Target, calmodulin from Ciliophora: MNLSEDDIQFCQKAFSDYDEDGLGSINVSDLKLALDNIGCQLKEEELFKMISEVDEQNTGQIKFSDFLAIYYKLKYKNLSQDDQDTLDAFVAMGGNADKSGKVDAVELIRIVKEEFQMTIDIEGLIKEVDEDGSGEIEYSEFYQLLCSGYANEGN

Starting design, a 65-residue minibinder: SEEEKEERRRKLKRRLKILKVILKILLYSLKIYEDRDPKEFQEALKFIEEVAEKMEKIKEELEKQ

The site spans both halves of calmodulin. The binder's first helix lies against nonpolar target residues including Leu68, Tyr72, Met93, Phe116, Leu125 and Leu146. Its connecting loop meets target Lys63 to Ser65, and its second helix covers target Ile8, Tyr76 and Met118 to Ile120. All structures and binding effects described here are computed, not measured.

Round 1 tries p.Leu19Val + p.Phe47Pro, which the calculation strongly disfavors. Originally, binder Leu19 in the first helix touches target Phe116, and binder Phe47 in the second rests on target Thr119 and Ile120. The mutant cannot be placed reliably, so its contacts are unknown. Proline probably disrupts the helix and valine shortens a nonpolar contact, but their effects cannot be separated.

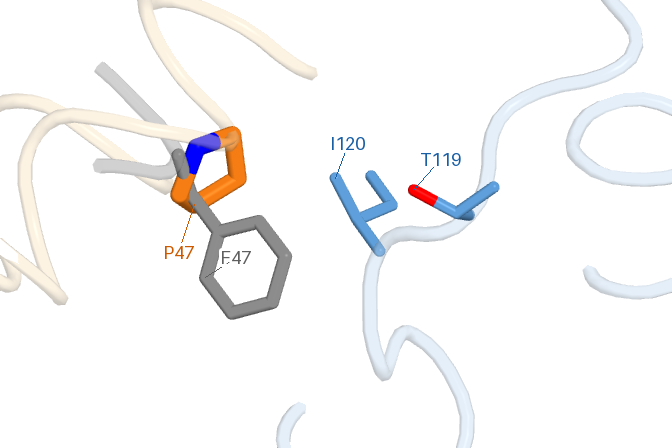
The p.Phe47Pro mutation beside target Thr119 and Ile120, with the old side chain gray, the new one orange and target residues blue. Here and below, any dashes link polar atoms that lie close in one sampled model; only those that persist from model to model count as bonds in the text.

Round 2, p.Leu27Phe + p.Leu30Lys, is expected to give a much weaker binder. In the starting first helix, Leu27 fits against target Leu68, Ala69 and Tyr72, while Leu30 grazes target Ser65 and Leu68. No dependable complex emerges for the mutant. The ring may be too bulky, or the charge too near a nonpolar surface.

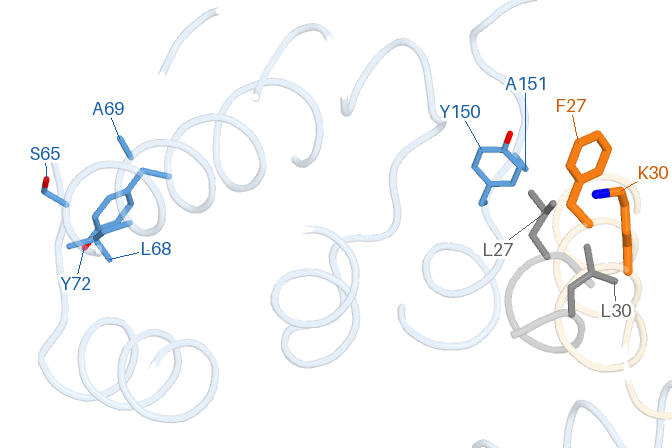
The p.Leu27Phe + p.Leu30Lys pair near target Ser65, Leu68, Ala69 and Tyr72.

In round 3, p.Arg14Asn + p.Glu56Gln is heavily disfavored by the calculation. Binder Arg14 starts with a hydrogen bond to the backbone of target Ala92, and binder Glu56 with a salt bridge to target Lys75 and a hydrogen bond to Tyr76. The mutant's position is uncertain, but lost reach or charge could matter. The starting design remains the current lead.

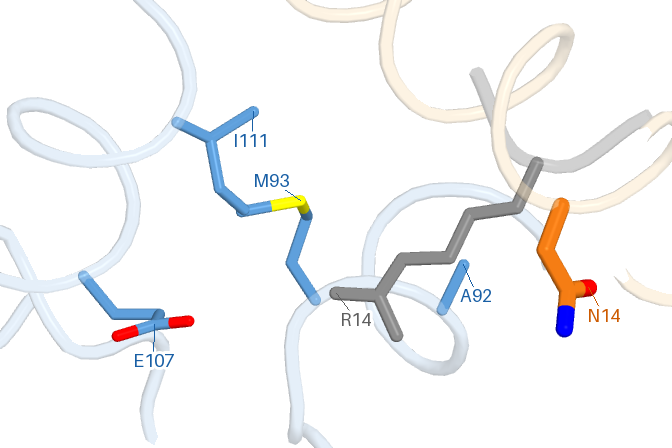
The p.Arg14Asn mutation near target Ala92, Met93 and Ile111.

Round 4 introduces p.Lys17Val, and the calculation favors it. Where the first-helix lysine leans on target Asp88, valine contacts target Asp85, Ala89 and Leu146. A compact nonpolar side chain seems to suit this partly hydrophobic spot, despite the acids around it. Although binder Glu49 now approaches the similarly charged target Asp6, this design becomes the current lead.

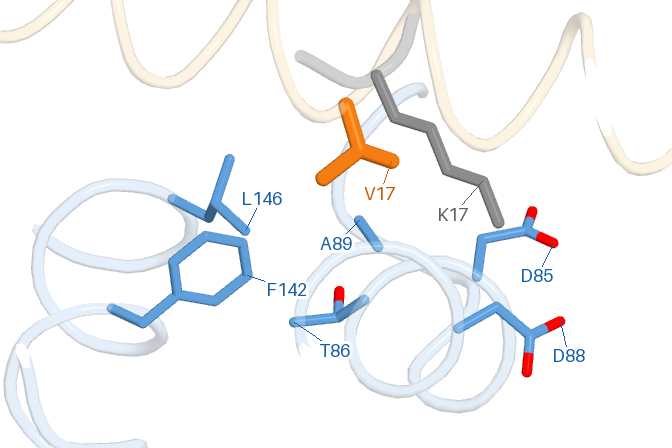
The p.Lys17Val mutation among target Asp85, Asp88, Ala89 and Leu146.

Round 5 adds p.Lys24Asn + p.Glu56Asp, and a stronger binder is expected. In the current lead, Lys24 touches target Leu145 and hydrogen-bonds to the Ser148 backbone. Asparagine instead bonds to the backbone of target Leu145 and sits against Gly149, suggesting that a short amide fits here. Binder Asp56 keeps the links to target Lys75 and Tyr76, though it lies near the negative Asp7. Elsewhere, binder Ile22 gains contact with target Ile122, and binder Tyr28 trades target Glu128 for Val129. Neither mutation can take sole credit, and both join Val17 in the current lead.

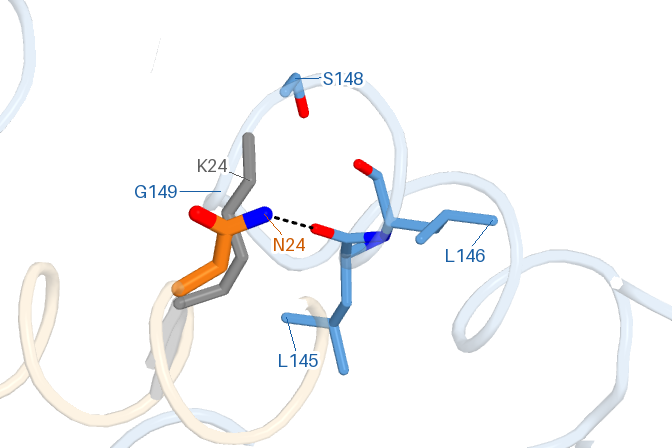
The p.Lys24Asn mutation beside target Leu145, Ser148 and Gly149.

With p.Glu40Arg + p.Phe47Trp, round 6 leaves predicted binding about the same. Binder position 40, previously without a lasting partner, forms a salt bridge with target Glu128. Tryptophan keeps target Ile120 and exchanges Thr119 for Asp121 and Leu125. These new contacts bring no evident benefit, and neither mutation is kept.

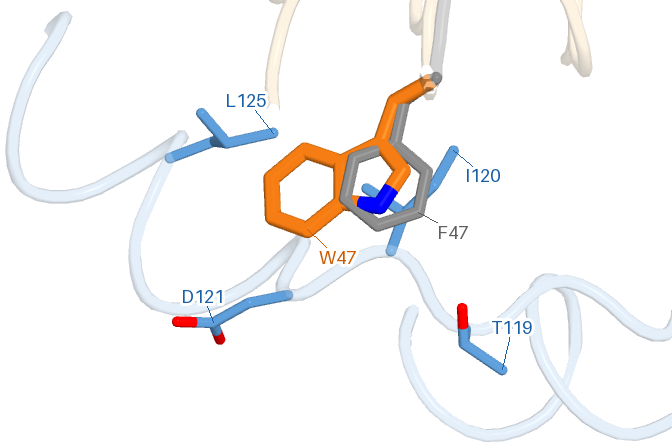
The p.Phe47Trp mutation near target Thr119, Ile120, Asp121 and Leu125.

Round 7 tests p.Ile25Met + p.Ala52Val, to which the calculation is indifferent. Like isoleucine, methionine reaches target Leu125, Val129 and Leu145, so this patch appears to accept either nonpolar shape. Binder Val52 still touches target Tyr72, but its backbone hydrogen bond to Tyr76 disappears. The current lead stands.

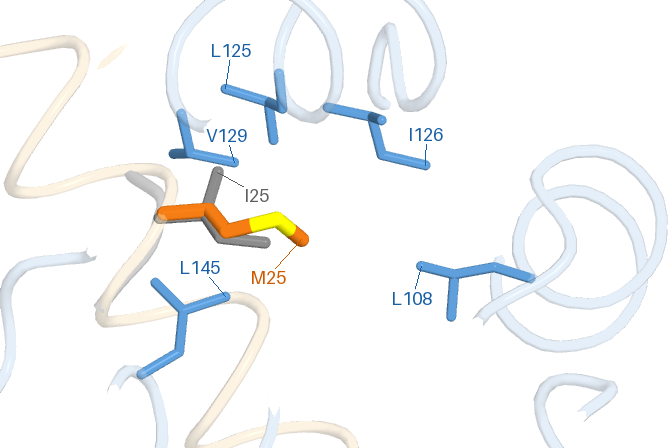
The p.Ile25Met mutation among target Leu125, Val129 and Leu145.

Round 8 takes p.Phe47Trp alone, with essentially no change in expected binding. The larger ring again meets target Ile120, Asp121 and Leu125 while leaving Thr119. There seems to be room for either aromatic residue, and the binder retains Phe47.

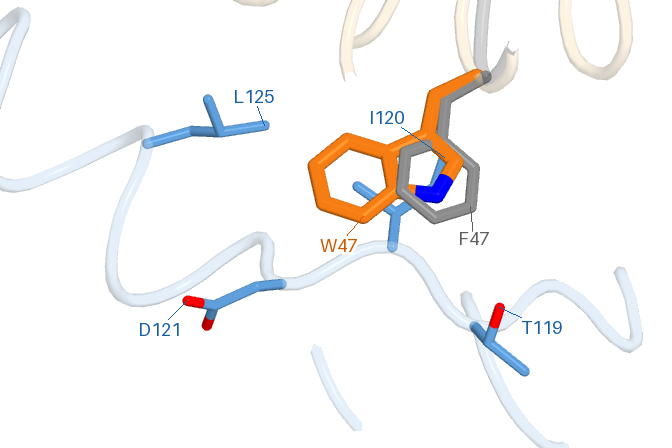
The single p.Phe47Trp mutation with target Thr119, Ile120, Asp121 and Leu125.

In round 9, p.Glu49Tyr + p.Ala52Met is expected to make a weaker binder. Binder position 49 leaves target Ile8 for Ser4, bonding to its backbone. Position 52 leaves target Tyr72 to lie against Tyr71, Lys75 and Tyr76. The binder's first helix also loses contacts with target Glu115, Ile111 and Tyr76. Added bulk on the second helix may shift the whole binder, though either mutation could be responsible. Both are dropped.

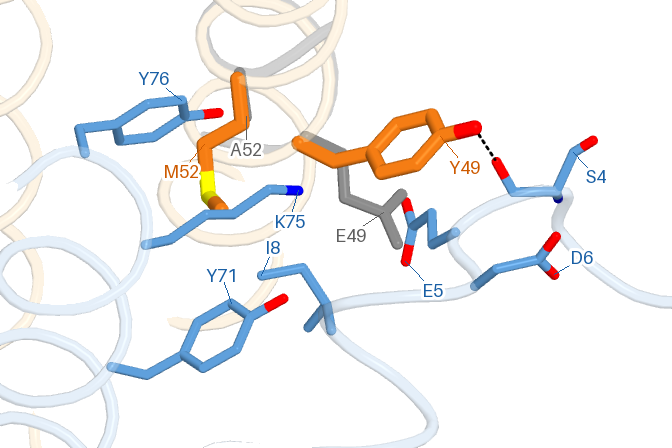
The p.Glu49Tyr + p.Ala52Met pair near target Ser4, Ile8, Tyr71, Lys75 and Tyr76.

Round 10, p.Ile32Lys + p.Lys54Asn, comes out level in the calculation. Binder Lys32 adds a salt bridge to the existing contact with target Glu128. Binder Asn54 still touches target Phe116 but loses lysine's bond to that backbone and its contact with Met118. Gain and loss may cancel, or both may be minor. Neither mutation is adopted.

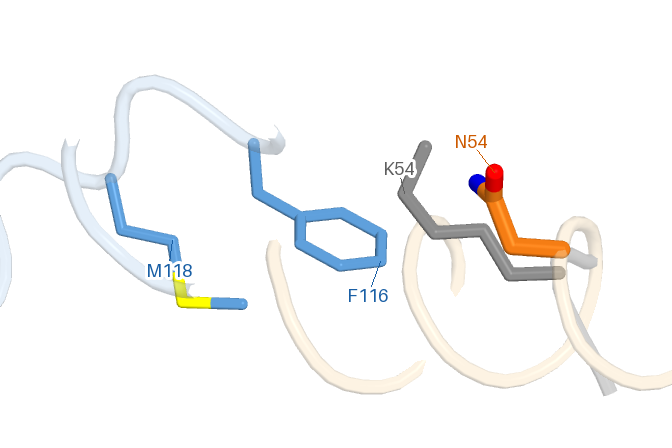
The p.Lys54Asn mutation beside target Phe116 and Met118.

Round 11 makes p.Glu53Asp, which is neither favored nor disfavored. The shorter binder side chain escapes the like charge of target Glu5 and hydrogen-bonds to Ser4. Such contacts near the target's chain end probably count for little, and the current lead is unchanged.

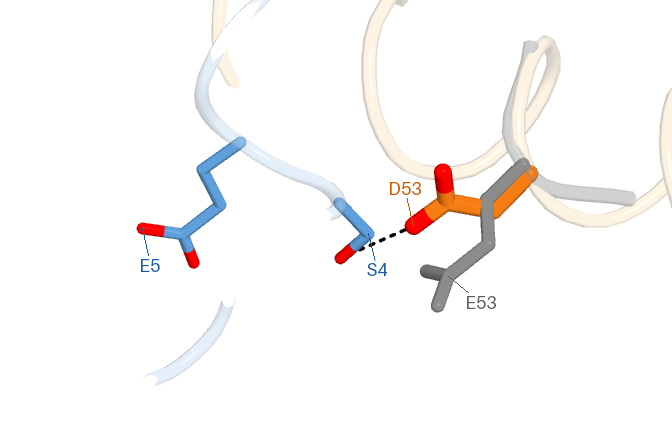
The p.Glu53Asp mutation near target Ser4 and Glu5.

Round 12 combines p.Glu40Arg + p.Glu53Asp, and similar binding is expected. Binder Arg40 again pairs with target Glu128, while binder Asp53 avoids target Glu5 but finds no consistent partner. Water may screen these charges, limiting the reward for matching them. The pair is set aside.

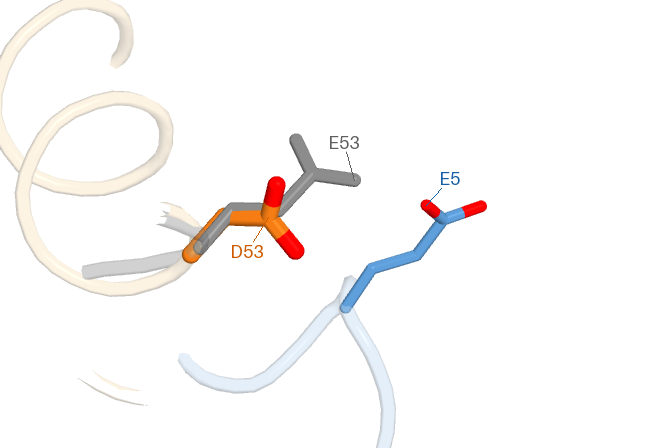
The p.Glu53Asp mutation with target Glu5.

For round 13, p.Arg15Gln + p.Val51Thr, the calculation shows no clear preference. Binder Gln15 replaces the salt bridge to target Glu115 with a hydrogen bond and stays against Phe116. Binder Thr51 only brushes target Met118, which valine contacts more fully. New contacts, including binder Tyr33 with target Glu128, may compensate. The current lead holds.

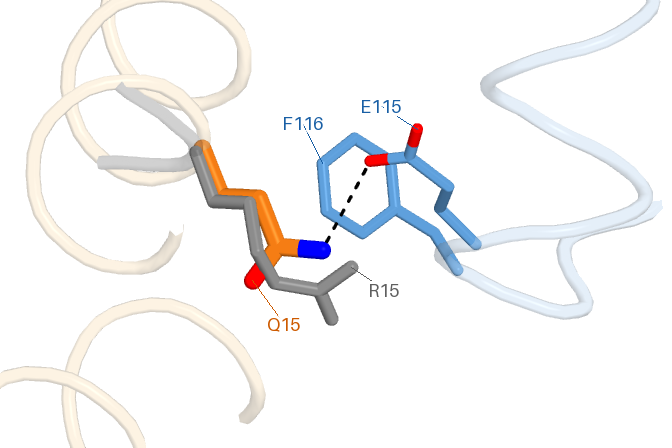
The p.Arg15Gln mutation beside target Glu115 and Phe116.

Round 14 brings p.Lys20Arg + p.Asp35Ala, with little computed effect. Arginine keeps lysine's contact with target Leu146, adds Leu79, and hydrogen-bonds to Gln81 and the Tyr76 backbone. In the binder's loop, alanine gives up the salt bridge to target Lys63. One change may offset the other, and neither is carried forward.

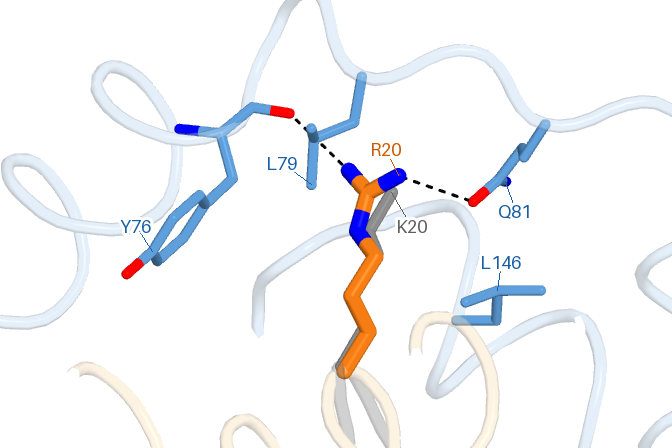
The p.Lys20Arg mutation among target Tyr76, Leu79, Gln81 and Leu146.

Round 15 tries p.Glu34Ser, which is disfavored by the calculation. This binder loop glutamate lies against target Lys63 and Ser65, hydrogen-bonding to the Phe64 and Ser65 backbone and the Ser65 side chain. Serine maintains none of this, presumably lacking the carboxylate's reach and charge. As the only mutation, it points to Glu34 as an anchor, and glutamate stays.

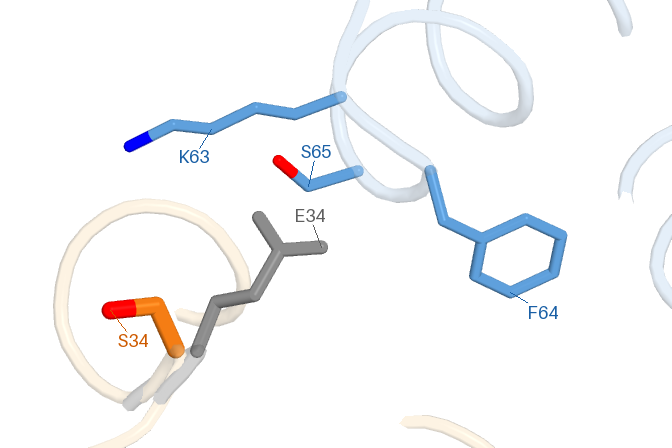
The p.Glu34Ser mutation beside target Lys63, Phe64 and Ser65.

In round 16, p.Ile32Lys alone is expected to bind much like the current lead. Isoleucine rests on target Glu128, but this time lysine scarcely reaches it. The salt bridge of round 10 therefore looks unreliable, and the binder keeps Ile32.

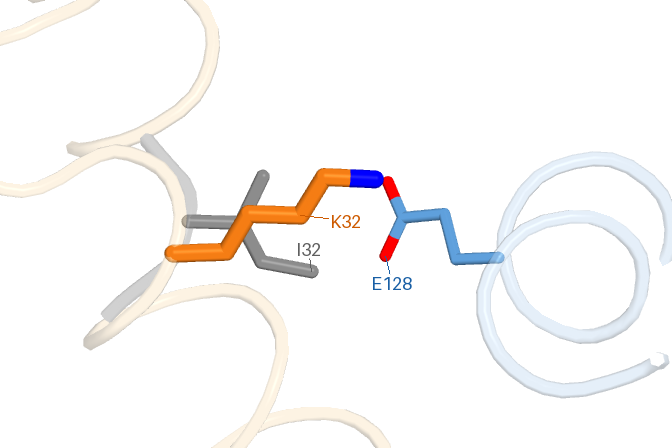
The p.Ile32Lys mutation near target Glu128.

Round 17, p.Glu49Ser, is neutral in the calculation. The binder swaps contact with target Ile8 for a hydrogen bond to the backbone of target Glu5, apparently an even trade, and the mutation is not kept. Losing that Ile8 contact is thus unlikely to explain round 9 by itself.

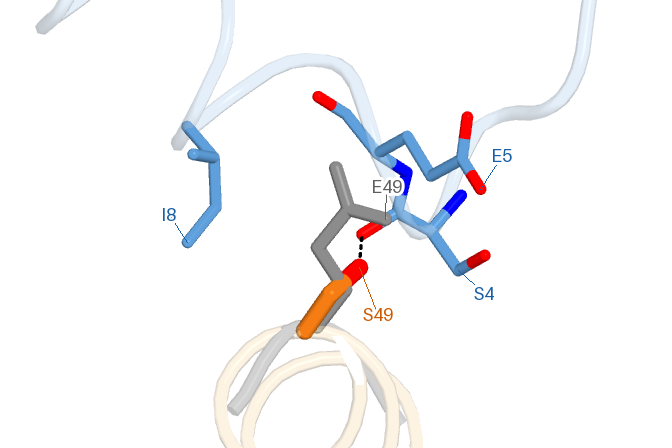
The p.Glu49Ser mutation near target Ser4, Glu5 and Ile8.

The best design, from round 5, carries p.Lys17Val + p.Lys24Asn + p.Glu56Asp and is expected to be a much stronger binder than the start: SEEEKEERRRKLKRRLVILKVILNILLYSLKIYEDRDPKEFQEALKFIEEVAEKMDKIKEELEKQ

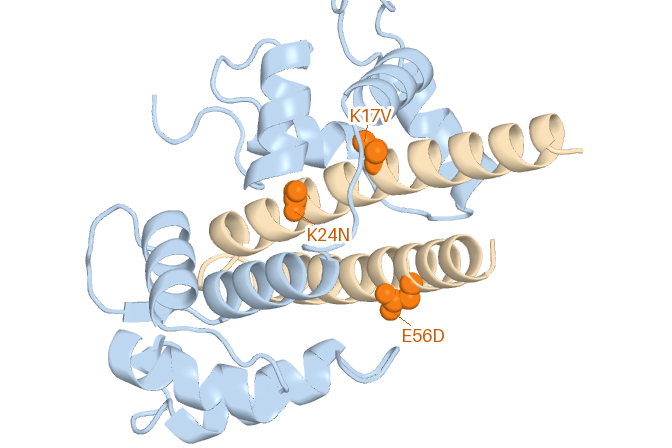
The final complex, with calmodulin pale blue, the binder pale orange and the mutated side chains as orange spheres.

Against this calmodulin, the predictions favor a hydrophobic first-helix face secured by well-placed polar groups. The clearest evidence supports a compact nonpolar residue at binder position 17, facing target Ala89 and Leu146, and a glutamate at binder position 34 that reaches the backbone of target Phe64 and Ser65. The binder's short polar Asn24 and acidic Asp56 are favored as a pair. Binder Ile18, Val21, Leu23, Ile25 and Leu27 supply much of the modelled nonpolar contact, and position 47 accepts phenylalanine or tryptophan.

The predictions argue against trimming binder Glu34 to serine. From paired mutations only, they also caution against helical proline, shortening Leu19 or Arg14, neutralizing position 56, placing a ring at 27 with a charge at 30, and enlarging 49 and 52 together. Extra salt bridges to target Glu128 bring no clear predicted gain.